Refining a nanobody against a phage head-tail connector protein

Our starting design is a 123-residue nanobody modelled against a phage gp6-like head-tail connector protein from an unclassified Aureimonas. Every structure and binding outcome here is computed, and none is measured.

Target: MAPSVADLKAQLTIEHDEDDALLAGKITAATGYMLDYTGRDEIPKGERAASAYREAILLTAAHLYTHRGDGSEIVDIPATARRLVAAYYDWPI

Starting nanobody: QVQLQESGGGLVQPGGSLRLSCAASGDISSNNIMGWYRQAPGHQRELVAVKYSRGGTEYTESVKGRFTISRDNARKMVYLQMNSLKPEDTAVYYCNALDLRGFGPRIDLPDYWGQGTQVTVSS

Predicted starting complex, target first:
Amino acid sequence: MAPSVADLKAQLTIEHDEDDALLAGKITAATGYMLDYTGRDEIPKGERAASAYREAILLTAAHLYTHRGDGSEIVDIPATARRLVAAYYDWPI
Amino acid sequence: QVQLQESGGGLVQPGGSLRLSCAASGDISSNNIMGWYRQAPGHQRELVAVKYSRGGTEYTESVKGRFTISRDNARKMVYLQMNSLKPEDTAVYYCNALDLRGFGPRIDLPDYWGQGTQVTVSS
Repeated sequence: MAPSVADLKAQLTIEHDEDDALLAGKITAATGYMLDYTGRDEIPKGERAASAYREAILLTAAHLYTHRGDGSEIVDIPATARRLVAAYYDWPI
Repeated sequence: QVQLQESGGGLVQPGGSLRLSCAASGDISSNNIMGWYRQAPGHQRELVAVKYSRGGTEYTESVKGRFTISRDNARKMVYLQMNSLKPEDTAVYYCNALDLRGFGPRIDLPDYWGQGTQVTVSS
């Protein structure tokens, strides 16, 4: 299950609601990235896999939020986030 | 240069249904995420539903089981089927597209918004 805006706000120590839509957008981007990175249609249902994706998404969304400039700059995706889901890569056979 | 154009809003009674459509035109990559946000008067804009390029979907809790997002990639369309509508669903609904350019460890994330379509649920 993808993390909530509340989860991301807790990680970023955000106590206001003014950026909720922006934060939702960063979670969406991070989720889409991790699904594409691992070749999956949806977050795998197992508890271990769901937790790994949730953490990877949170790390990535937080990174995107804290490095938001004018929206046109290329942003590095944290290697630590990518490693969390690497075991779930859906290799074509 | 991506343009999003919503349609399908309107006035409906509680319990009724509406189908929103969003047409994307312009130079958007095939690796994109499309979705719907809504904003009611006096409230912040909130995510309603999202459809990932690989087929996955997510919904805000208050609409699960009632709303269904779908997309037609060949026509560059995204749809929101809204059933069992409630007065609290009254809002302007915005189509959003997020273009995941730059696949791999580095990404560029342009996003695009439609002008919005009004949905009003009242008896």

Numbering runs sequentially along each chain, not by an antibody scheme, and residues are the nanobody's unless marked as the target's. Ile33 in CDR1, Tyr52 in CDR2, and Leu98 and Leu100 in CDR3 lie along the target helix around Thr28 to Gly32. Arg54 in CDR2 reaches the target loop at Gly39 and Arg40, while Pro105 to Ile107 in CDR3 follow another, target Ile74 to Ile77. The framework touches target Glu18 and Ala21. Each design is made from, and compared with, the best so far, which we call the reference.

Q: Asn32 has no steady contact, and Asp108 grazes target Ser72 to Ile74. Ile107 rests on target Tyr33 and Ile77 and pairs its backbone with target Val75. What's the predicted binding outcome of Asn32Ser, Ile107Leu and Asp108Gly?

A: An improvement, and this becomes the reference. Leu107 keeps the same partners, Ser53 takes over from Asn31 in hydrogen bonding to target Asp36, and Leu109 meets target Val75. Removing a negative charge near target Glu73 may help, but we cannot credit any one replacement.

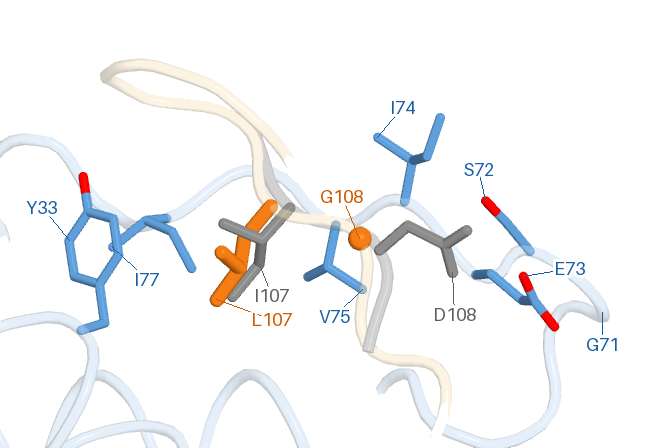
Ile107Leu and Asp108Gly, with old side chains gray and new ones orange, beside target Tyr33, Glu73, Val75 and Ile77 in blue. These views use one predicted model apiece and draw its polar contacts as dashes; the text goes by what most predictions agree on, which may be fewer bonds.

Q: Ile33 touches target Thr28, Tyr52 covers target Thr28, Thr31, Gly32 and Leu35, and Arg106 lies against target Ile74 and forms a salt bridge with target Asp76. Do Ile33Thr, Tyr52Leu and Arg106Lys improve predicted binding?

A: No, they make it far worse. No reliable pose emerges, so we have no new contacts to read. The smaller side chains may cover the helix too poorly.

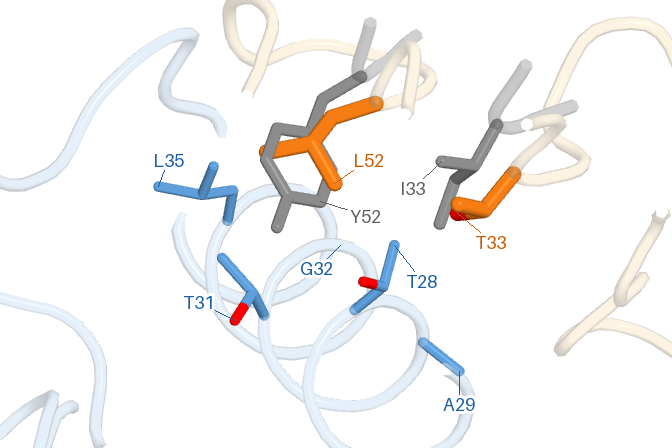
Tyr52Leu and Ile33Thr beside target Thr28, Thr31, Gly32 and Leu35.

Q: Leu98 sits on target Ala29, and Arg106 pairs with target Asp76. What do Leu98Ala and Arg106Asn do to modelled binding?

A: They impair it severely, leaving the nanobody's placement uncertain. Alanine offers less nonpolar surface and asparagine cannot form a salt bridge, so either could be responsible.

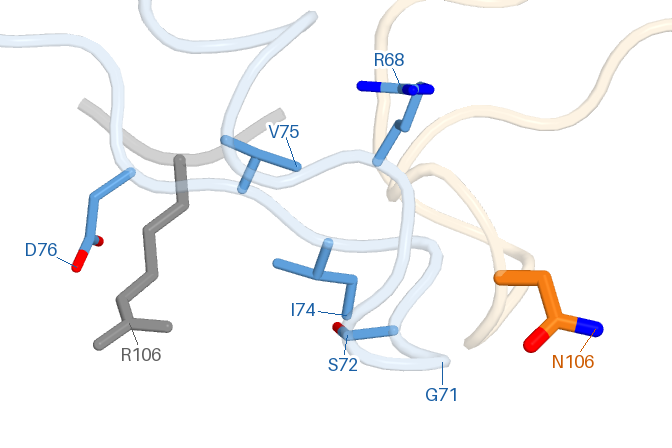
Arg106Asn, overlaid on the reference pose, near target Ile74 and Asp76.

Q: Ile33 meets target Thr28, Pro105 shares a backbone hydrogen bond with target Ile77, and Pro110 has no lasting partner. Does a design with Ile33Ser, Pro105Trp and Pro110His lose or gain predicted affinity?

A: It loses a great deal, and its pose is unresolved. Removing both prolines may loosen CDR3, while serine gives up nonpolar surface at the helix.

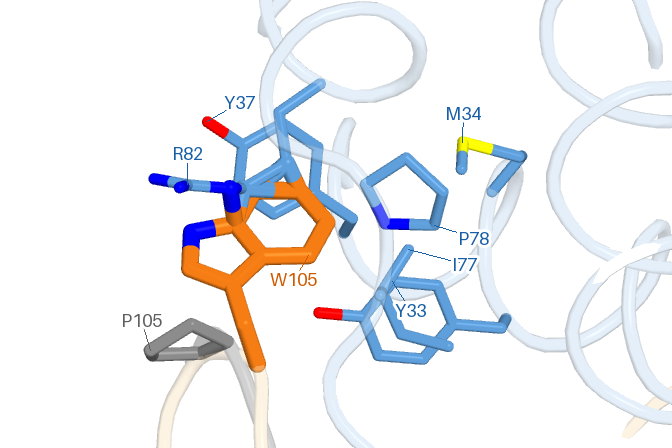
Pro105Trp beside target Tyr33, Ile77 and Arg82.

Q: Ser53 hydrogen bonds to target Asp36. Does Ser53Asp affect how the nanobody binds?

A: It seems to: predicted binding weakens sharply, with no dependable pose. The likely cause is repulsion between neighbouring carboxylates.

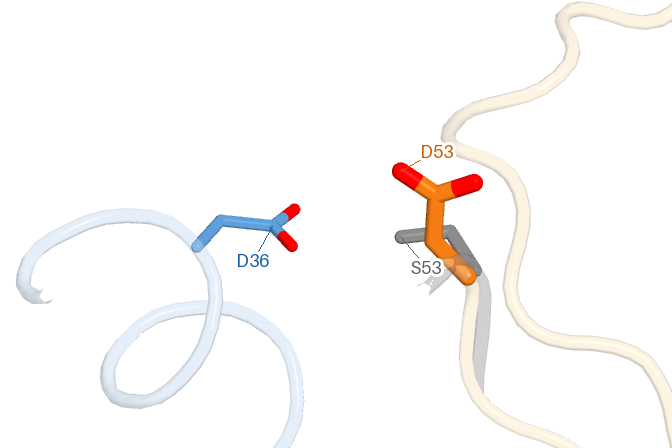
Ser53Asp, overlaid on the reference pose, beside target Asp36.

Q: Gly56 pairs its backbone with target Asp41, Leu98 touches target Ala29, and Leu100 touches target Ala29 and Gly32. Do Gly56His, Leu98Val and Leu100His confer improved recognition?

A: No, predicted recognition is far worse, and the complex cannot be placed with confidence. Alanine and glycine probably make a flat patch that suits leucines, though losing Gly56 could also strain CDR2.

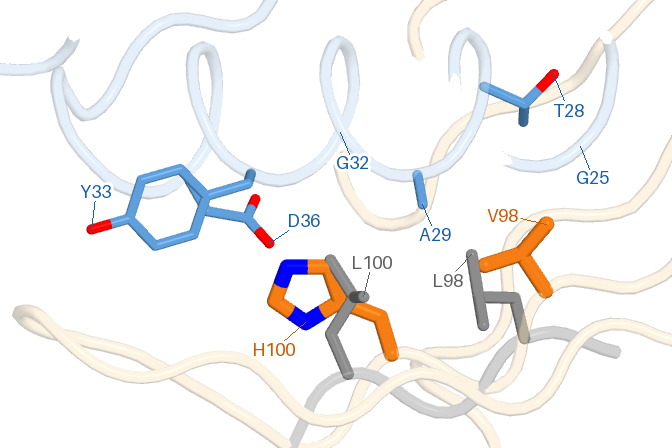
Leu100His and Leu98Val beside target Thr28, Ala29 and Gly32.

Q: Asn31 makes no consistent contact in the reference. What's the binding outcome of Asn31Lys?

A: No meaningful shift is predicted, so the reference stays. Lysine also finds no steady partner, which may explain the tolerance, although Leu109 loses touch with target Val75.

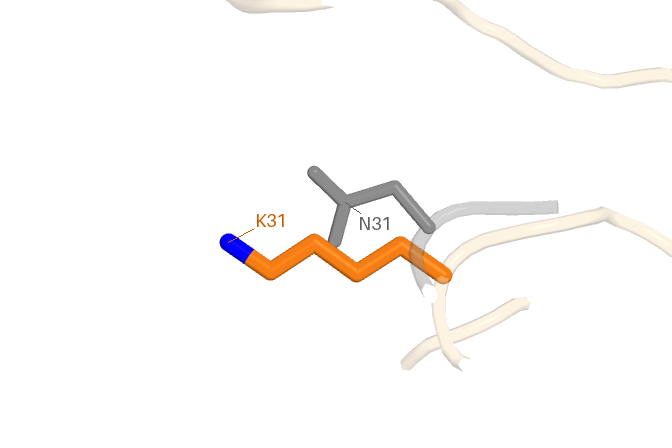
Asn31Lys, with no target residue close enough to draw.

Q: Pro110 has no steady hold on the target. Does Pro110Ile improve predicted binding?

A: Yes, and this becomes the reference. Ile110 has no steady contact either. Elsewhere, Tyr37 hydrogen bonds to the backbone of target Gly25, Leu98 reaches target Thr28, and Leu107 reaches target Leu64, while Ser53 releases target Asp36 and Leu109 leaves target Val75. The benefit is probably indirect, through how CDR3 settles with isoleucine here.

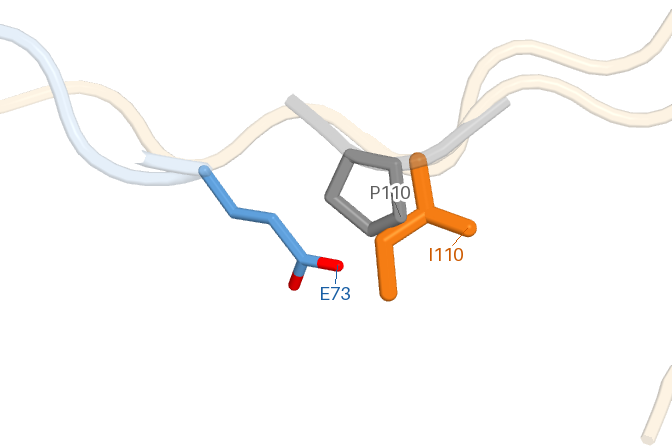
Pro110Ile near target Glu73.

Q: Arg54 hydrogen bonds to the backbone of target Gly39 and Arg40 and forms a salt bridge with target Asp41. Arg106 pairs with target Asp76, and Leu109 touches target Ala29. What do Arg54Tyr, Arg106Leu and Leu109Glu do to modelled binding?

A: They impair it greatly, and no trustworthy pose remains. Removing positive charges and adding a negative one plausibly suits these acidic loops poorly.

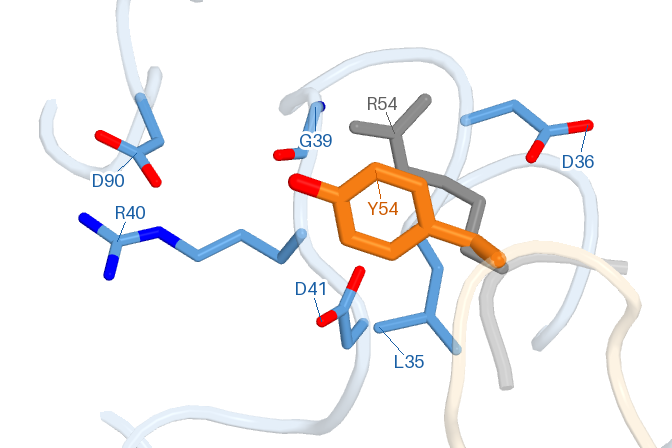
Arg54Tyr, overlaid on the reference pose, near target Gly39, Arg40 and Asp41.

Q: Tyr52 spans target Thr28, Thr31, Gly32 and Leu35. Could you tell me whether Tyr52His loses or gains affinity relative to the reference?

A: It is predicted to lose heavily, with no convincing pose. Histidine's smaller, more polar ring probably cannot cover this stretch of helix as tyrosine does.

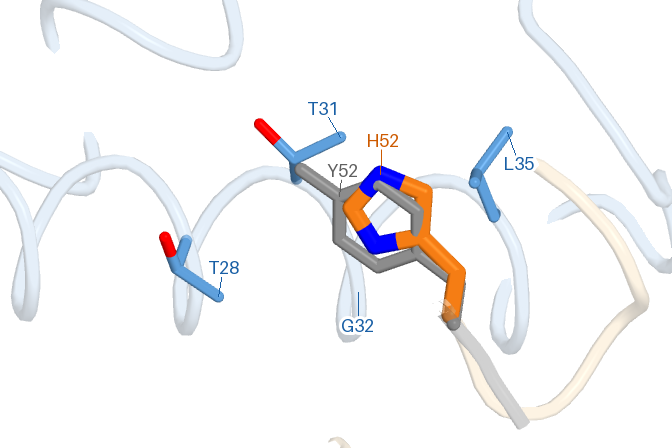
Tyr52His, overlaid on the reference pose, beside target Thr28, Thr31, Gly32 and Leu35.

Q: Arg54 holds target Gly39 to Asp41, Leu100 covers target Ala29 and Gly32, and Leu107 nestles among target Tyr33, Leu64 and Ile77. Do Arg54Asn, Leu100Tyr and Leu107Ile affect binding?

A: They seem to: computed binding is far weaker, and the pose is uncertain. Asparagine lacks arginine's reach and tyrosine may crowd the helix, but the effects cannot be separated.

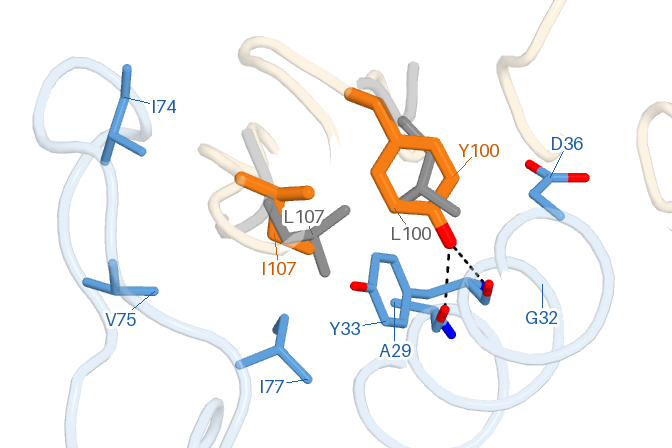
Leu107Ile and Leu100Tyr beside target Ala29, Gly32, Tyr33 and Ile77.

Q: Asn31 still lacks a steady partner, and Leu109 rests on target Ala29. Do Asn31Lys and Leu109Gly confer improved recognition?

A: Yes, predicted recognition improves, and both enter the reference. Lys31 stays free, and Gly109 only brushes target Gly71 and Glu73. Arg101 now touches target Ile74, Arg106 hydrogen bonds to that residue's backbone, and Gln44 meets target Asp17, while Tyr37 loses its bond to target Gly25. Since Asn31Lys alone is neutral in an earlier reference, glycine is the likelier contributor, perhaps by letting CDR3 bend toward the target loop.

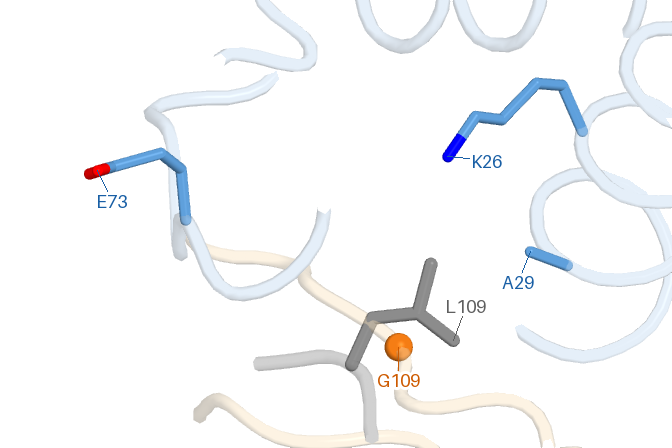
Leu109Gly near target Lys26, Ala29 and Glu73.

Q: Leu98 lies on target Thr28 and Ala29, and Pro105 pairs its backbone with target Ile77. What's the binding outcome of Leu98Glu and Pro105Glu?

A: A large predicted reduction, without a reliable pose. Burying a charge against the helix is probably costly, and losing proline may disturb the backbone pairing.

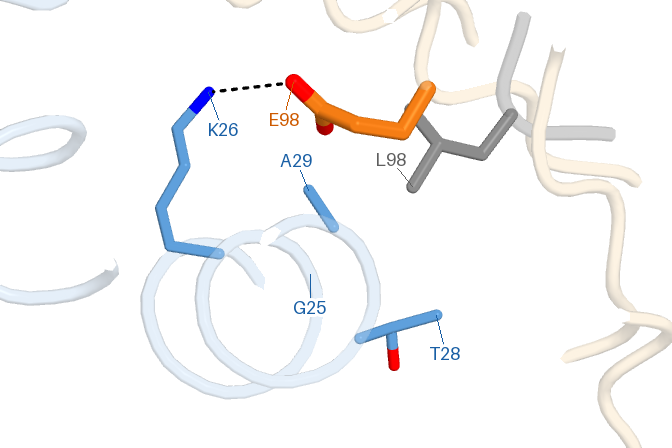
Leu98Glu beside target Gly25, Thr28 and Ala29.

Q: Arg54 bonds to the backbone of target Gly39 and Arg40, and Leu107 contacts target Tyr33, Leu64 and Ile77. Do Arg54Lys and Leu107Ile improve predicted binding?

A: No, they make it far worse. Ile107 keeps the same partners, but Lys54 rests on target Gly39 and Asp41 without the hydrogen bonds, and Arg101 leaves target Ile74. This suggests that charge alone cannot stand in for arginine's guanidinium group, although isoleucine's branching may also matter.

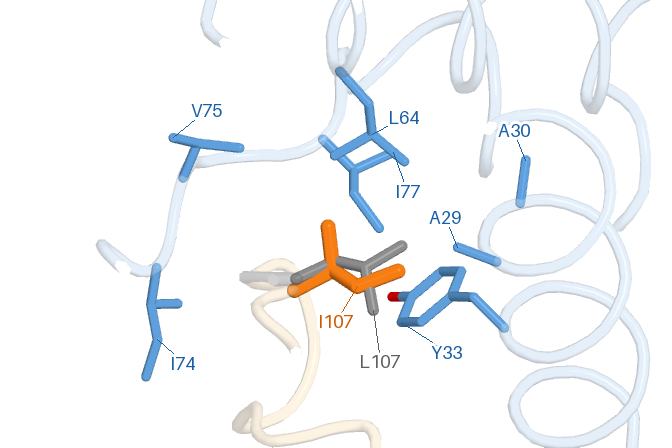
Leu107Ile among target Tyr33, Leu64, Val75 and Ile77.

Q: Gly108 skims target Glu73 and Ile74, and Ile110 has no regular contact. What do Gly108Asp and Ile110Arg do to modelled binding?

A: They impair it severely, and the placement becomes unreliable. Aspartate may stiffen the loop or repel target Glu73, but the contacts say nothing about arginine's part.

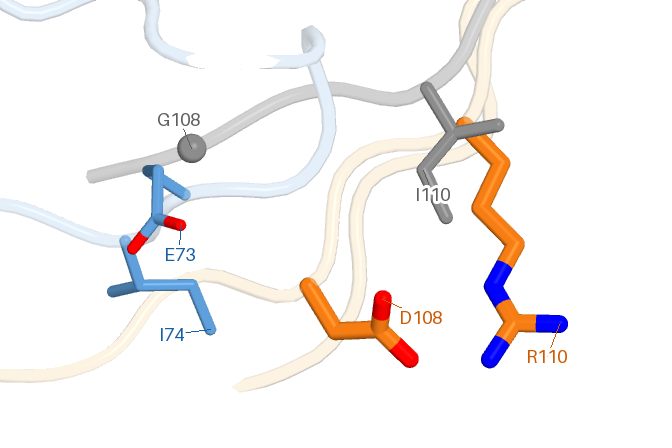
Gly108Asp and Ile110Arg, overlaid on the reference pose, near target Glu73 and Ile74.

Q: Arg54 lies along target Gly39 to Asp41, hydrogen bonding to that loop's backbone. Does Arg54Tyr by itself lose or gain predicted affinity?

A: It loses a great deal, and no clear pose results. Here position 54 is isolated, and a rigid ring presumably cannot reproduce arginine's reach and hydrogen bond donors.

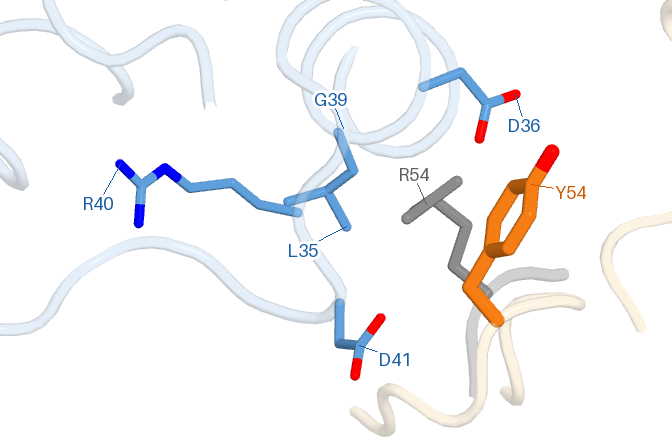
Arg54Tyr, overlaid on the reference pose, beside target Asp36, Gly39, Arg40 and Asp41.

Q: The backbone of Gly104 hydrogen bonds to target Tyr33. Does Gly104Ile affect binding?

A: It seems to: predicted binding weakens greatly. The nanobody shifts, and Ile104 only grazes target Leu64 and Ile74. Hydrogen bonds to target Tyr33, Arg40 and Ile77 disappear, despite gains at target Asp36 and Gly71. This turn probably needs glycine's small size or backbone freedom.

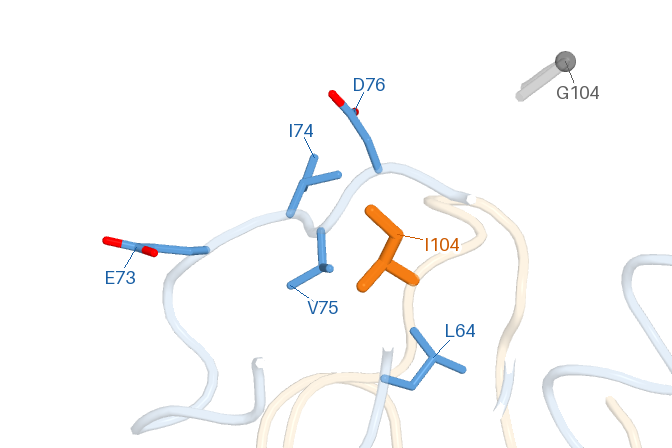
Gly104Ile, with the reference overlaid on the new pose, near target Leu64 and Ile74.

Q: Leu98 covers target Thr28 and Ala29, and Gly104 bonds to target Tyr33. Do Leu98Met and Gly104Tyr confer improved recognition?

A: No, predicted recognition worsens sharply. Met98 keeps leucine's partners and adds target Gly25, but Tyr104 merely brushes target Tyr33, and Arg54 loses its hydrogen bonds to the target backbone. Given Gly104Ile, the loss of glycine is the likelier cause, though methionine is untested alone.

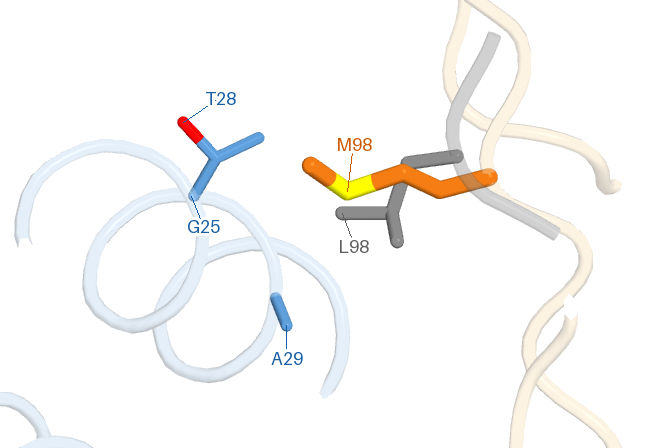
Leu98Met beside target Gly25, Thr28 and Ala29.

Q: Tyr52 stretches from target Thr28 to Leu35, and Arg101 leans on target Ile74. What's the binding outcome of Tyr52Val and Arg101Lys?

A: A large predicted reduction. Lys101 keeps its partner, but Val52 reaches only target Thr28, the pose shifts, and Arg54 leaves target Gly39. Reduced coverage of the helix is a likely reason, consistent with the leucine and histidine designs at position 52.

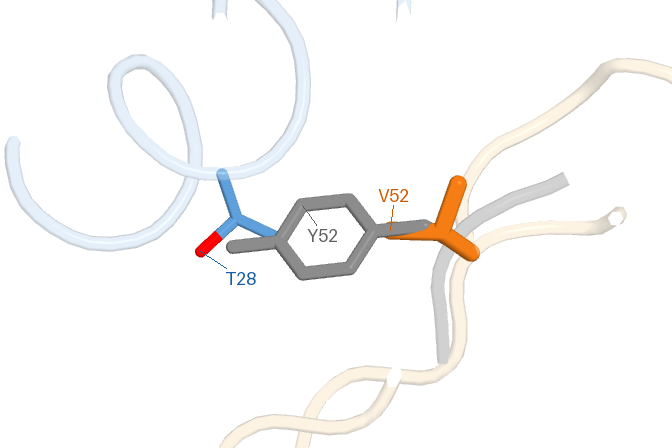
Tyr52Val, with the reference overlaid on the new pose, beside target Thr28.

The best design overall carries Asn31Lys, Asn32Ser, Ile107Leu, Asp108Gly, Leu109Gly and Pro110Ile. It is predicted to bind far better than the start, with moderate confidence in the modelled interface.

Final nanobody: QVQLQESGGGLVQPGGSLRLSCAASGDISSKSIMGWYRQAPGHQRELVAVKYSRGGTEYTESVKGRFTISRDNARKMVYLQMNSLKPEDTAVYYCNALDLRGFGPRLGGIDYWGQGTQVTVSS

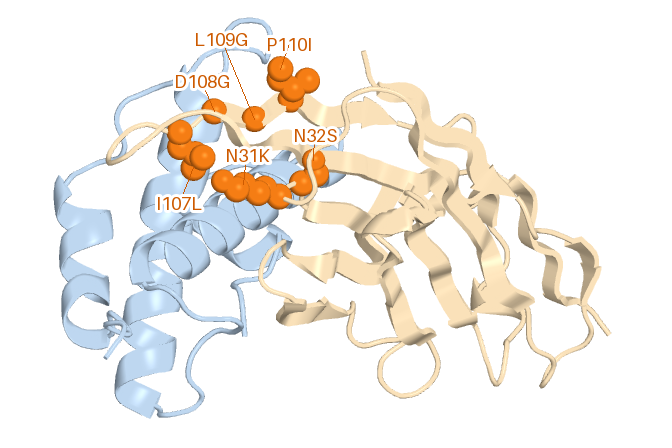
The final complex, with the target pale blue, the nanobody pale orange, and side chains that differ from the start as orange spheres.

So what does this target want? Along its helix from Thr28 to Leu35, the predictions favor broad, largely nonpolar cover from the nanobody's Tyr52, Ile33, Leu98 and Leu100, with the clearest evidence for tyrosine. At the target's Gly39 to Asp41 loop, they favor Arg54 donating hydrogen bonds and Gly56 pairing its backbone. Around target Tyr33 and Ile74 to Ile77, they favor Gly104 and Pro105 for backbone bonding, Arg106 for the salt bridge, and Leu107 for nonpolar packing, although of these only Gly104 is tested alone.

The predicted gains all involve positions 107 to 110, ending with glycines at 108 and 109 and isoleucine at 110. Those three hardly touch the target and probably help their neighbours fit. The predictions argue against shrinking Tyr52, replacing Arg54, adding bulk at 104 or placing an acid at 53, and, less directly, against acids at 98, 105, 108 and 109.